Designing a minibinder against a Flavobacteriaceae lipocalin-like protein

This site on a lipocalin-like domain-containing protein from Flavobacteriaceae mixes greasy side chains with carboxylates and exposed backbone. A binder has to cover the nonpolar surface without stranding polar groups away from water. All structures and binding effects here are computed predictions, and none has been measured.

Target sequence: MKNNYYLSAIIALFISLTSCSSSDSNDANTPSDMVSSKTWKIESKMLSPTINYGGVEIDDIMILESEETRNYSFKFNADGTFEQYDATGEVLFESTWSLNSDNTILSFGEPIVYVYPVVGEMGGFSSIDIVSISSSKIVGTIESTFGEDDYELTITFI

Starting binder, 80 residues: NSDSDAGLTPEERELEERLDRAIIRFRILIKEVRKKGKEKGLSEEKVMEIIERVAEKIASGEYSDEEILAMAVEWVDEAN

The two are predicted to dock like this:
Amino acid sequence: MKNNYYLSAIIALFISLTSCSSSDSNDANTPSDMVSSKTWKIESKMLSPTINYGGVEIDDIMILESEETRNYSFKFNADGTFEQYDATGEVLFESTWSLNSDNTILSFGEPIVYVYPVVGEMGGFSSIDIVSISSSKIVGTIESTFGEDDYELTITFI
Amino acid sequence: NSDSDAGLTPEERELEERLDRAIIRFRILIKEVRKKGKEKGLSEEKVMEIIERVAEKIASGEYSDEEILAMAVEWVDEAN
Repeated sequence: MKNNYYLSAIIALFISLTSCSSSDSNDANTPSDMVSSKTWKIESKMLSPTINYGGVEIDDIMILESEETRNYSFKFNADGTFEQYDATGEVLFESTWSLNSDNTILSFGEPIVYVYPVVGEMGGFSSIDIVSISSSKIVGTIESTFGEDDYELTITFI
Repeated sequence: NSDSDAGLTPEERELEERLDRAIIRFRILIKEVRKKGKEKGLSEEKVMEIIERVAEKIASGEYSDEEILAMAVEWVDEAN
């Protein structure tokens, strides 16, 4: 019955919808609006195929992030700007973003590259193939390299 | 820039990188300990005891990852 406490949150959201009934808010639930609605963190980065480190199979490469980088956050502003923040809220990186008309590709103005302290650099990417977008979760895939091998990375933002 | 984010000498950067590697090593090893503990049906309390021993071995600086993994697997096996 603890889930019933979200009933109050649903009612509050309903009240907010009635107060936000201006004509410009009719697209509040579009995928683009959902992407720009909050500051995101990465919950998981699932790699396929997995890699082996010292006898341990690694599938979620968030385990390879430093304490600093695993706490980065991301904002996709409605004006098309993209910002990456550190844990203190300082802007580390700025670029642009967009969704295509089918909401199947999220693109960045500049390639994104990651370096993992233990295992090296992951190849750059400029877009994410969207699996799903909601107000609470974005799931997408990229094709990338890790070392010199090809991988598929499934990224979950929360 | 030499303010809050600068101030890392090469020696300080090297230390930070070693700490990052140690934390990553810890995460990898405890992931395996939790996996094997679950497979053996160990309680979370027992798993945490083994994880604490893993942390102590990492902090000692005396062992490789492979050595610590082997010790941890043995501790999981002996727990039952």

Each candidate mutates the reference, meaning the best binder so far, and is compared with it.

The first candidate is D3S/R25L/I30S. Arg25, on helix 1, grazes target Tyr53, while Asp3 and Ile30 make no lasting contact. With these mutations, the binder is predicted to bind more readily and becomes the reference. None of the new residues holds a contact, but binder Lys35 gains a salt bridge to target Glu57, so the benefit may be indirect.

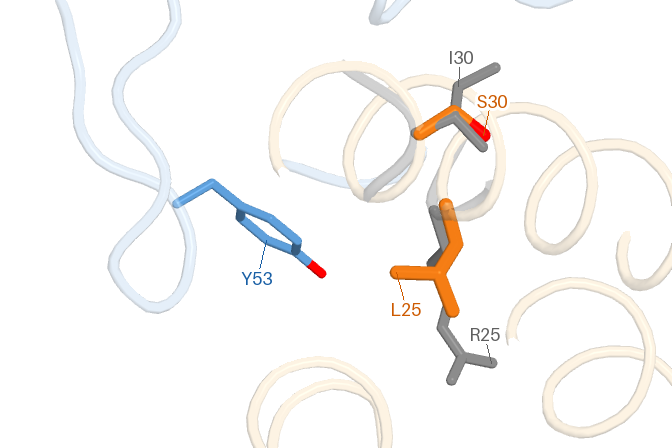
R25L and I30S near target Tyr53, with old side chains gray, new ones orange and target residues blue. In every panel, a dashed line is a polar contact in that particular model; the text follows the consensus of the predictions, so the two can differ.

Next is I24M/R27E/D65S. Ile24 rests against target Leu64, Glu65 and Val118, and Asp65 hydrogen-bonds to target Tyr53. Arg27 hydrogen-bonds to the backbone of target Ile63 and Glu65 and forms a salt bridge with target Glu67. The variant is expected to lose much of its affinity, and no reliable bound arrangement emerges. A glutamate at 27 cannot donate those hydrogen bonds and would probably repel Glu67.

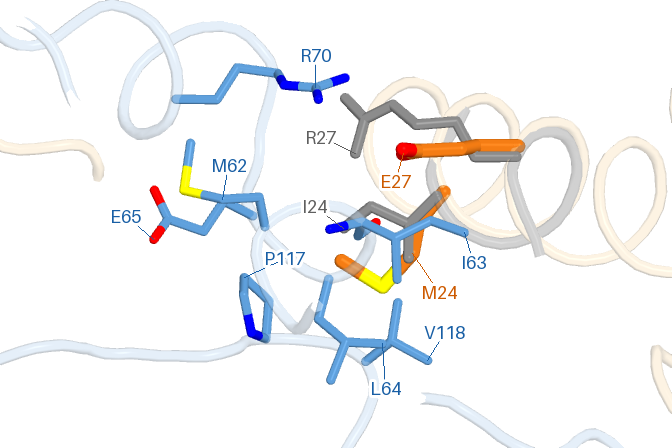
R27E and I24M overlaid on the reference pose, near target Ile63, Leu64 and Glu65.

I24A/E32R/D65L changes the same Ile24 and Asp65, plus Glu32, which lies against target Val56. Versus the reference, the variant binds far more weakly in the prediction, and its placement is uncertain. Alanine may leave a hydrophobic gap, and leucine cannot hydrogen-bond to target Tyr53.

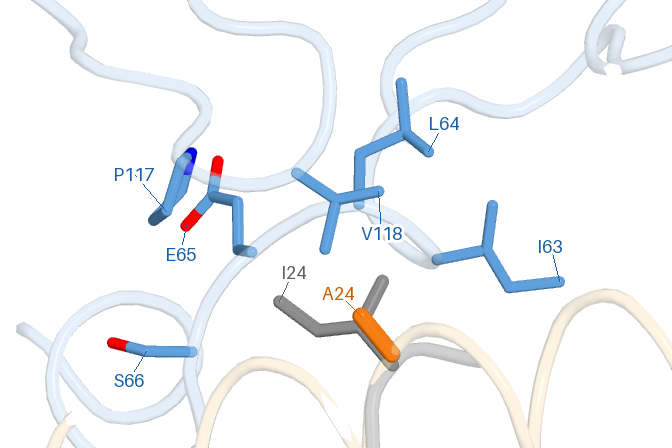
I24A overlaid on the reference pose, near target Leu64, Pro117 and Val118.

D20A/R27E/K31L replaces Arg27, along with Asp20, which brushes target Ser66 and Glu67, and Lys31, which pairs with target Asp59 and touches Ile63. If these go ahead, the reference remains by far the better predicted binder. No dependable complex appears, plausibly because two positive charges leave an acidic surface and a negative one arrives.

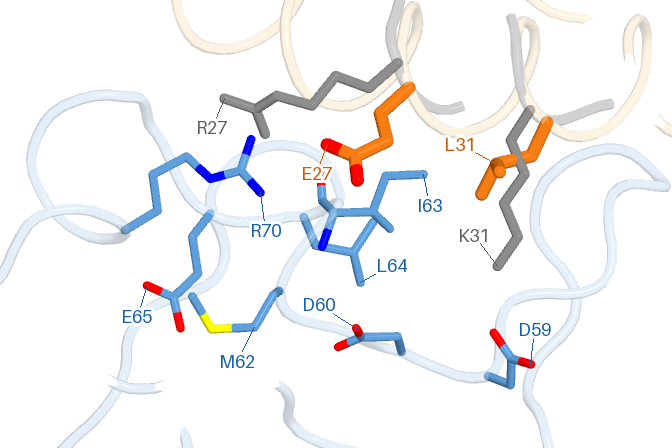
R27E and K31L overlaid on the reference pose, near target Asp59, Ile63 and Glu65.

E32H alone replaces the glutamate lying against target Val56. The binder is now predicted to bind far more readily, and this becomes the reference. His32 still touches Val56, while on binder helix 3, Leu69 gains target Tyr53 and Val73 gains target Gly55. Binder Ile28 loses target Val56 and Leu64. A largely neutral ring probably suits this spot better than a carboxylate, given the nonpolar valine and neighboring target Glu57.

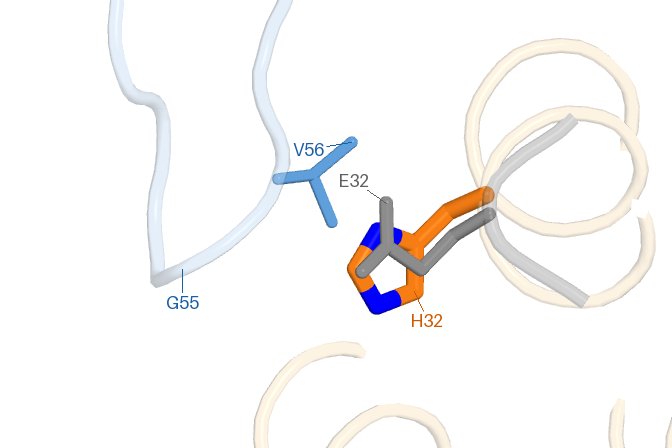
E32H beside target Gly55 and Val56.

R21M/R27W/H32G replaces Arg27, His32 at target Val56, and Arg21, which hydrogen-bonds to the backbone of target Pro117 and touches Val118. The variant is predicted to lose affinity heavily, with no settled binding mode. Tryptophan cannot reproduce arginine's salt bridge, and glycine may destabilize the helix.

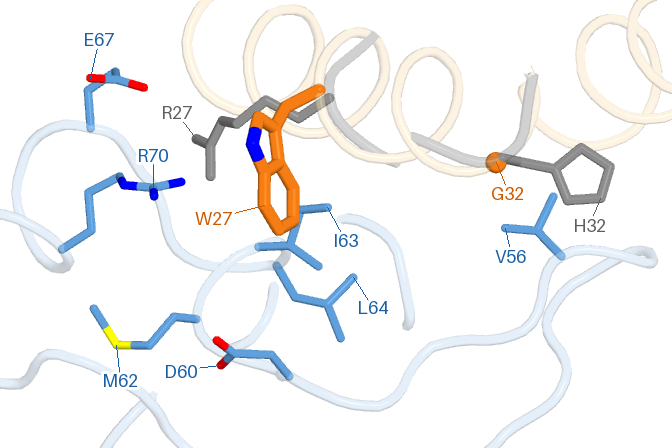
R27W and H32G overlaid on the reference pose, near target Val56, Ile63 and Glu67.

L25I/R27H/V73L alters Arg27, Leu25, which skims target Val118, and Val73, which meets target Gly55. Against the reference, computed binding is much weaker and the geometry unresolved. Histidine is probably too short and too seldom charged to bridge the target's backbone and Glu67.

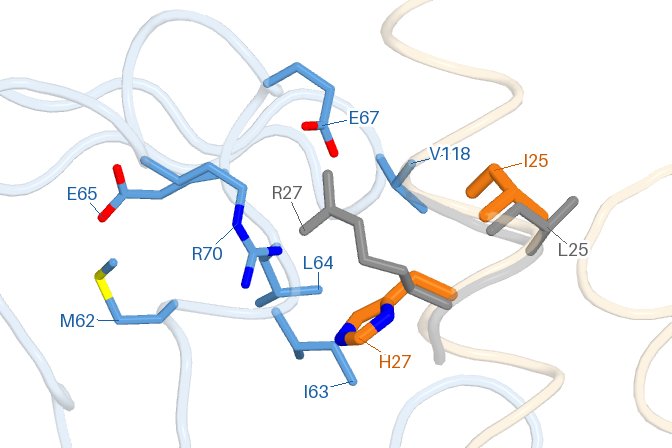
R27H and L25I overlaid on the reference pose, near target Ile63, Glu67 and Val118.

R27L/I28L/H32F changes Arg27, His32 and Ile28, which nestles among target Tyr53, Ile58 and Ile63. With these in place, the reference is expected to be much the better binder, and the new contacts cannot be assigned. Added hydrophobicity apparently does not compensate for arginine's polar bonds.

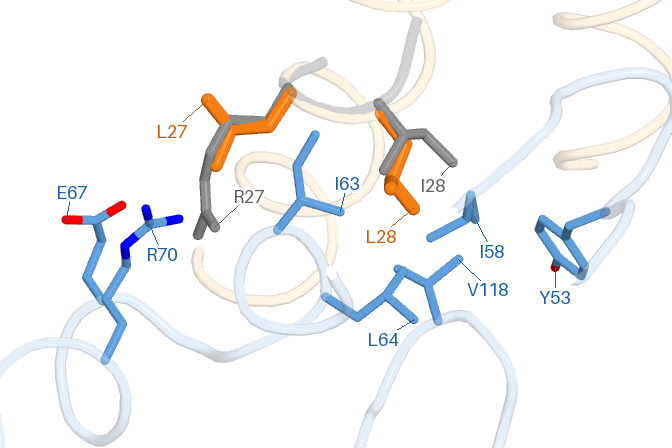
R27L and I28L overlaid on the reference pose, near target Tyr53, Ile63 and Glu67.

R27P/I28T/V73K again changes Arg27 and Ile28, both against target Ile63, plus Val73 at target Gly55. The modelled binder now binds far less readily and has no clear orientation. Proline likely disrupts helix 1, while the other mutations put polar groups at packing positions.

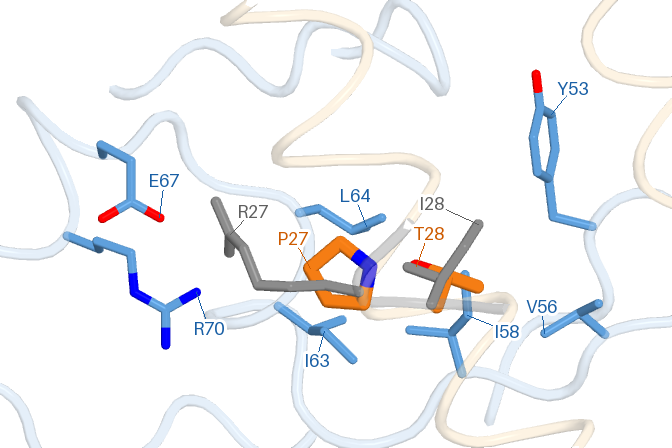
R27P and I28T overlaid on the reference pose, near target Ile58, Ile63 and Glu67.

I28H changes only the isoleucine among target Tyr53, Ile58 and Ile63. The variant is predicted to suffer a large loss of affinity, with no trustworthy complex. Here the effect belongs to one position, and the likely cause is a flat, polar ring fitting poorly into a hydrophobic patch.

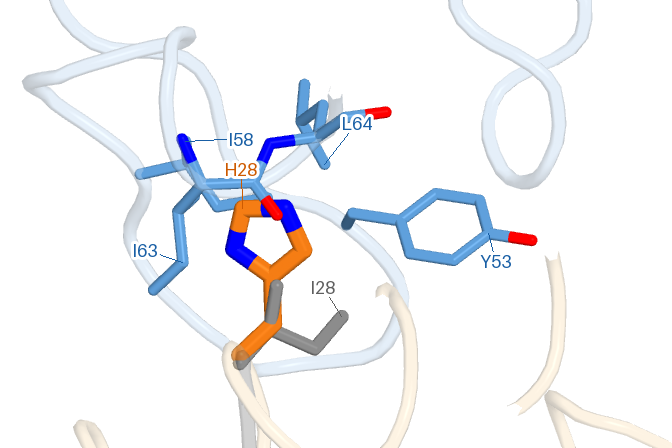
I28H overlaid on the reference pose, near target Tyr53, Ile58 and Ile63.

R21P/I23V/I28M alters that same Ile28, Arg21 at target Pro117 and Val118, and Ile23, which leans on target Glu67. Compared with the reference, predicted binding is far weaker and the interface undefined. A helical proline is a plausible cause, so methionine cannot be judged separately.

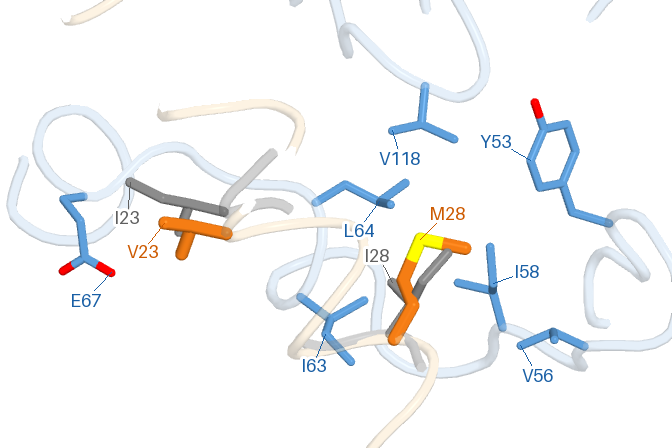
I28M and I23V near target Tyr53, Ile63 and Glu67.

D20L/R27M/I28K replaces Asp20, which touches target Ser66, and the Arg27 and Ile28 pair at target Ile63. If these go ahead, the reference keeps a wide lead in computed binding. The variant finds no convincing placement, perhaps because methionine lacks arginine's polar bonds and lysine brings charge into the greasy patch.

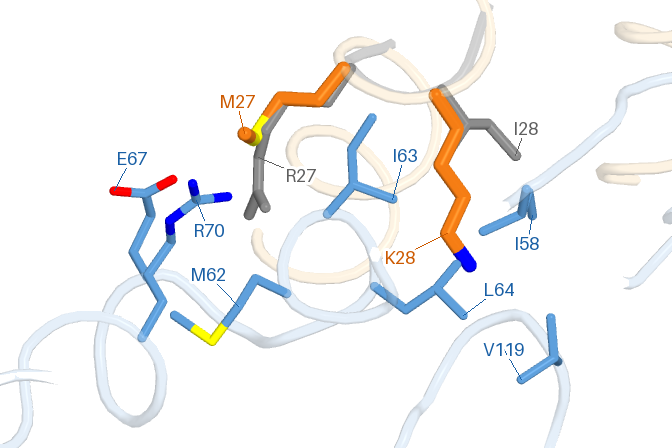
R27M and I28K overlaid on the reference pose, near target Ile58, Ile63 and Glu67.

In D20N/I24V/L69V, Asp20 starts against target Ser66, Ile24 against target Leu64 through Ser66, Pro117 and Val118, and Leu69 against target Tyr53 and Val56. The binder is predicted to bind about as before, so the reference stays. Asn20 keeps Ser66, Val24 keeps Leu64, Pro117 and Val118, and Val69 meets target Tyr53 and Gly54. Binder Arg21 loses its backbone hydrogen bond. These conservative changes seem to preserve enough packing.

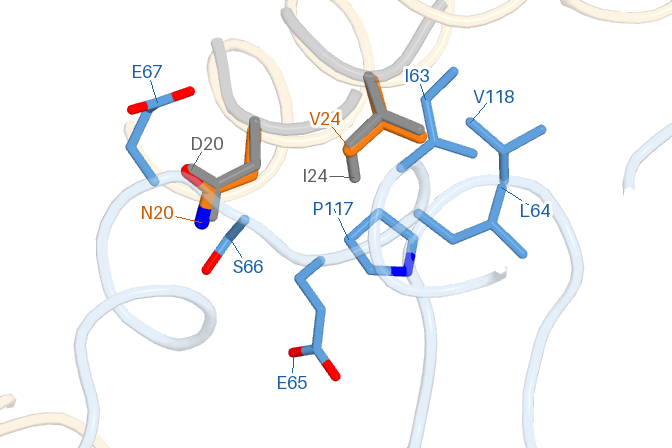
I24V and D20N near target Leu64, Ser66, Pro117 and Val118.

R21L/I28Y/L29F changes Arg21 at target Pro117, Ile28 in its hydrophobic patch, and Leu29, which only just reaches target Val56. The variant is expected to lose affinity sharply, and its contacts are uncertain. Tyrosine may be too bulky at 28, though the other mutations could contribute.

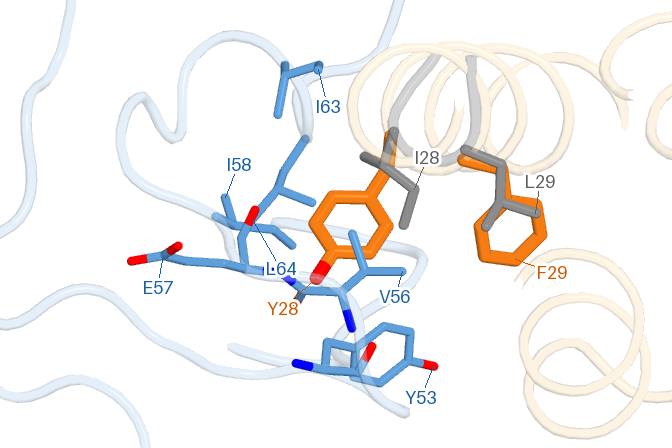
I28Y and L29F overlaid on the reference pose, near target Tyr53, Val56 and Ile63.

E16D/I24R/K31N involves Glu16, which has no steady partner, Ile24 between target Leu64 and Val118, and Lys31, paired with target Asp59. Versus the reference, modelled binding is far weaker. Arg24 retains only Leu64, and Asn31 touches target Ile63 without the salt bridge. Binder Arg21 loses target Pro117 and Val118, binder Lys35 switches from target Glu57 to Asp59, and binder Asp20 gains a hydrogen bond to the backbone of target Glu67. A long, charged residue at 24 probably disturbs the packing.

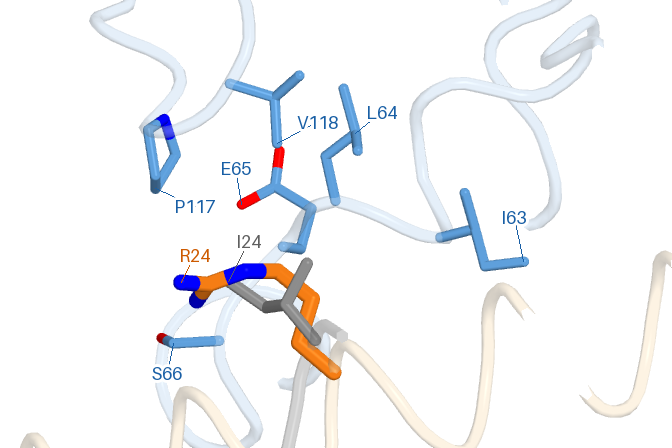
I24R near target Leu64, Pro117 and Val118.

D20N/R27I/K35R changes Asp20 at target Ser66, plus Arg27 and Lys35, paired with target Glu67 and Glu57 respectively. With these made, the reference is predicted to bind much better, and the variant has no well-defined complex. Losing Arg27 is the likeliest cause, since Asn20 appears tolerated in an earlier candidate and K35R preserves charge.

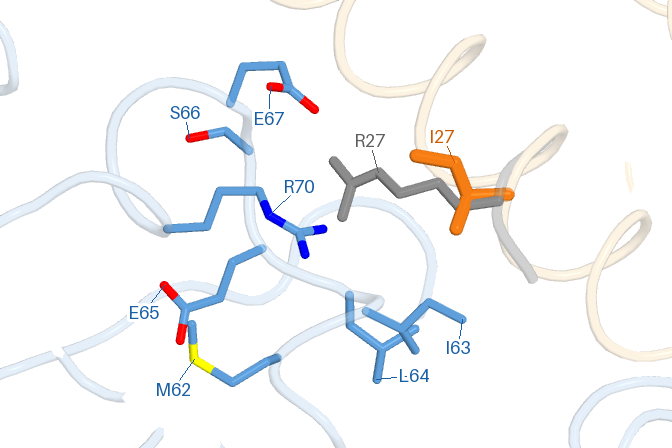
R27I overlaid on the reference pose, near target Ile63, Glu65 and Glu67.

E16K/L25V/L69I replaces the unpartnered Glu16, Leu25 at the edge of target Val118, and Leu69 on target Tyr53 and Val56. The binder is now predicted to bind more readily and becomes the reference. Lys16 forms a salt bridge with target Glu68, Val25 sits against Val118, and Ile69 meets target Tyr53 and Gly54. Tyr53 gains a hydrogen bond from binder Glu66 but loses contact with binder Ile28. Charge matching and closer packing may both help.

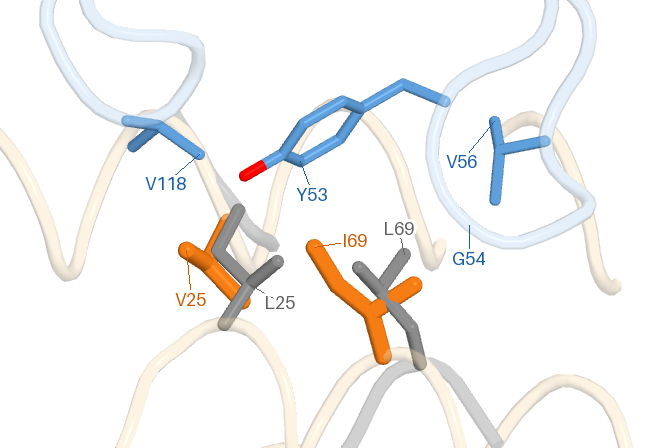
L69I and L25V near target Tyr53, Gly54, Val56 and Val118.

D20E/R21N/V25L changes Asp20 at target Ser66, and Arg21 and Val25, both on target Val118. The variant is expected to lose affinity and is not kept. Glu20 and Asn21 retain those contacts, but Glu20 approaches target Glu68 and Leu25 only grazes Val118. Binder Ile23 loses target Glu67 and binder Glu66 loses its bond to target Tyr53. Repulsion and looser packing probably outweigh a new hydrogen bond from binder Ser4 to target Glu68.

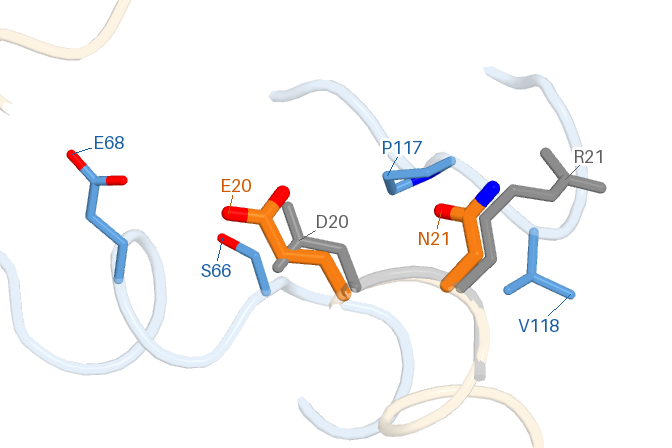
R21N and D20E near target Ser66, Glu68 and Val118, with the old binder overlaid on the new pose.

The best design carries D3S/E16K/R25V/I30S/E32H/L69I and is predicted to bind far better than the start.

Final sequence: NSSSDAGLTPEERELKERLDRAIIVFRILSKHVRKKGKEKGLSEEKVMEIIERVAEKIASGEYSDEEIIAMAVEWVDEAN

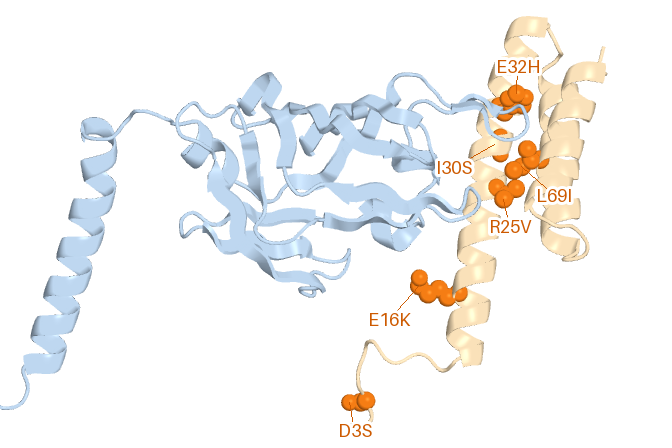
The final complex, with the target pale blue, the binder pale orange and side chains that differ from the start as orange spheres.

The predictions favor a binder whose helix 1 presents Arg27 to the target's backbone and Glu67, flanked by branched hydrophobic residues. Every candidate replacing Arg27 fares far worse, though each carries other mutations too. Isoleucine suits binder positions 24 and 28, and valine appears tolerable at 24. Histidine in place of glutamate at 32, beside target Val56, is the clearest single gain.

Around that center, the favored design pairs binder Lys16, Lys31 and Lys35 with target Glu68, Asp59 and Glu57. Binder Val25 covers target Val118, while binder Ile69 and Val73 cover target Tyr53 through Gly55. The predictions argue against histidine at 28 and, less directly, against charge at 24 or 28, proline within helix 1, and carboxylates that reach toward the target's own.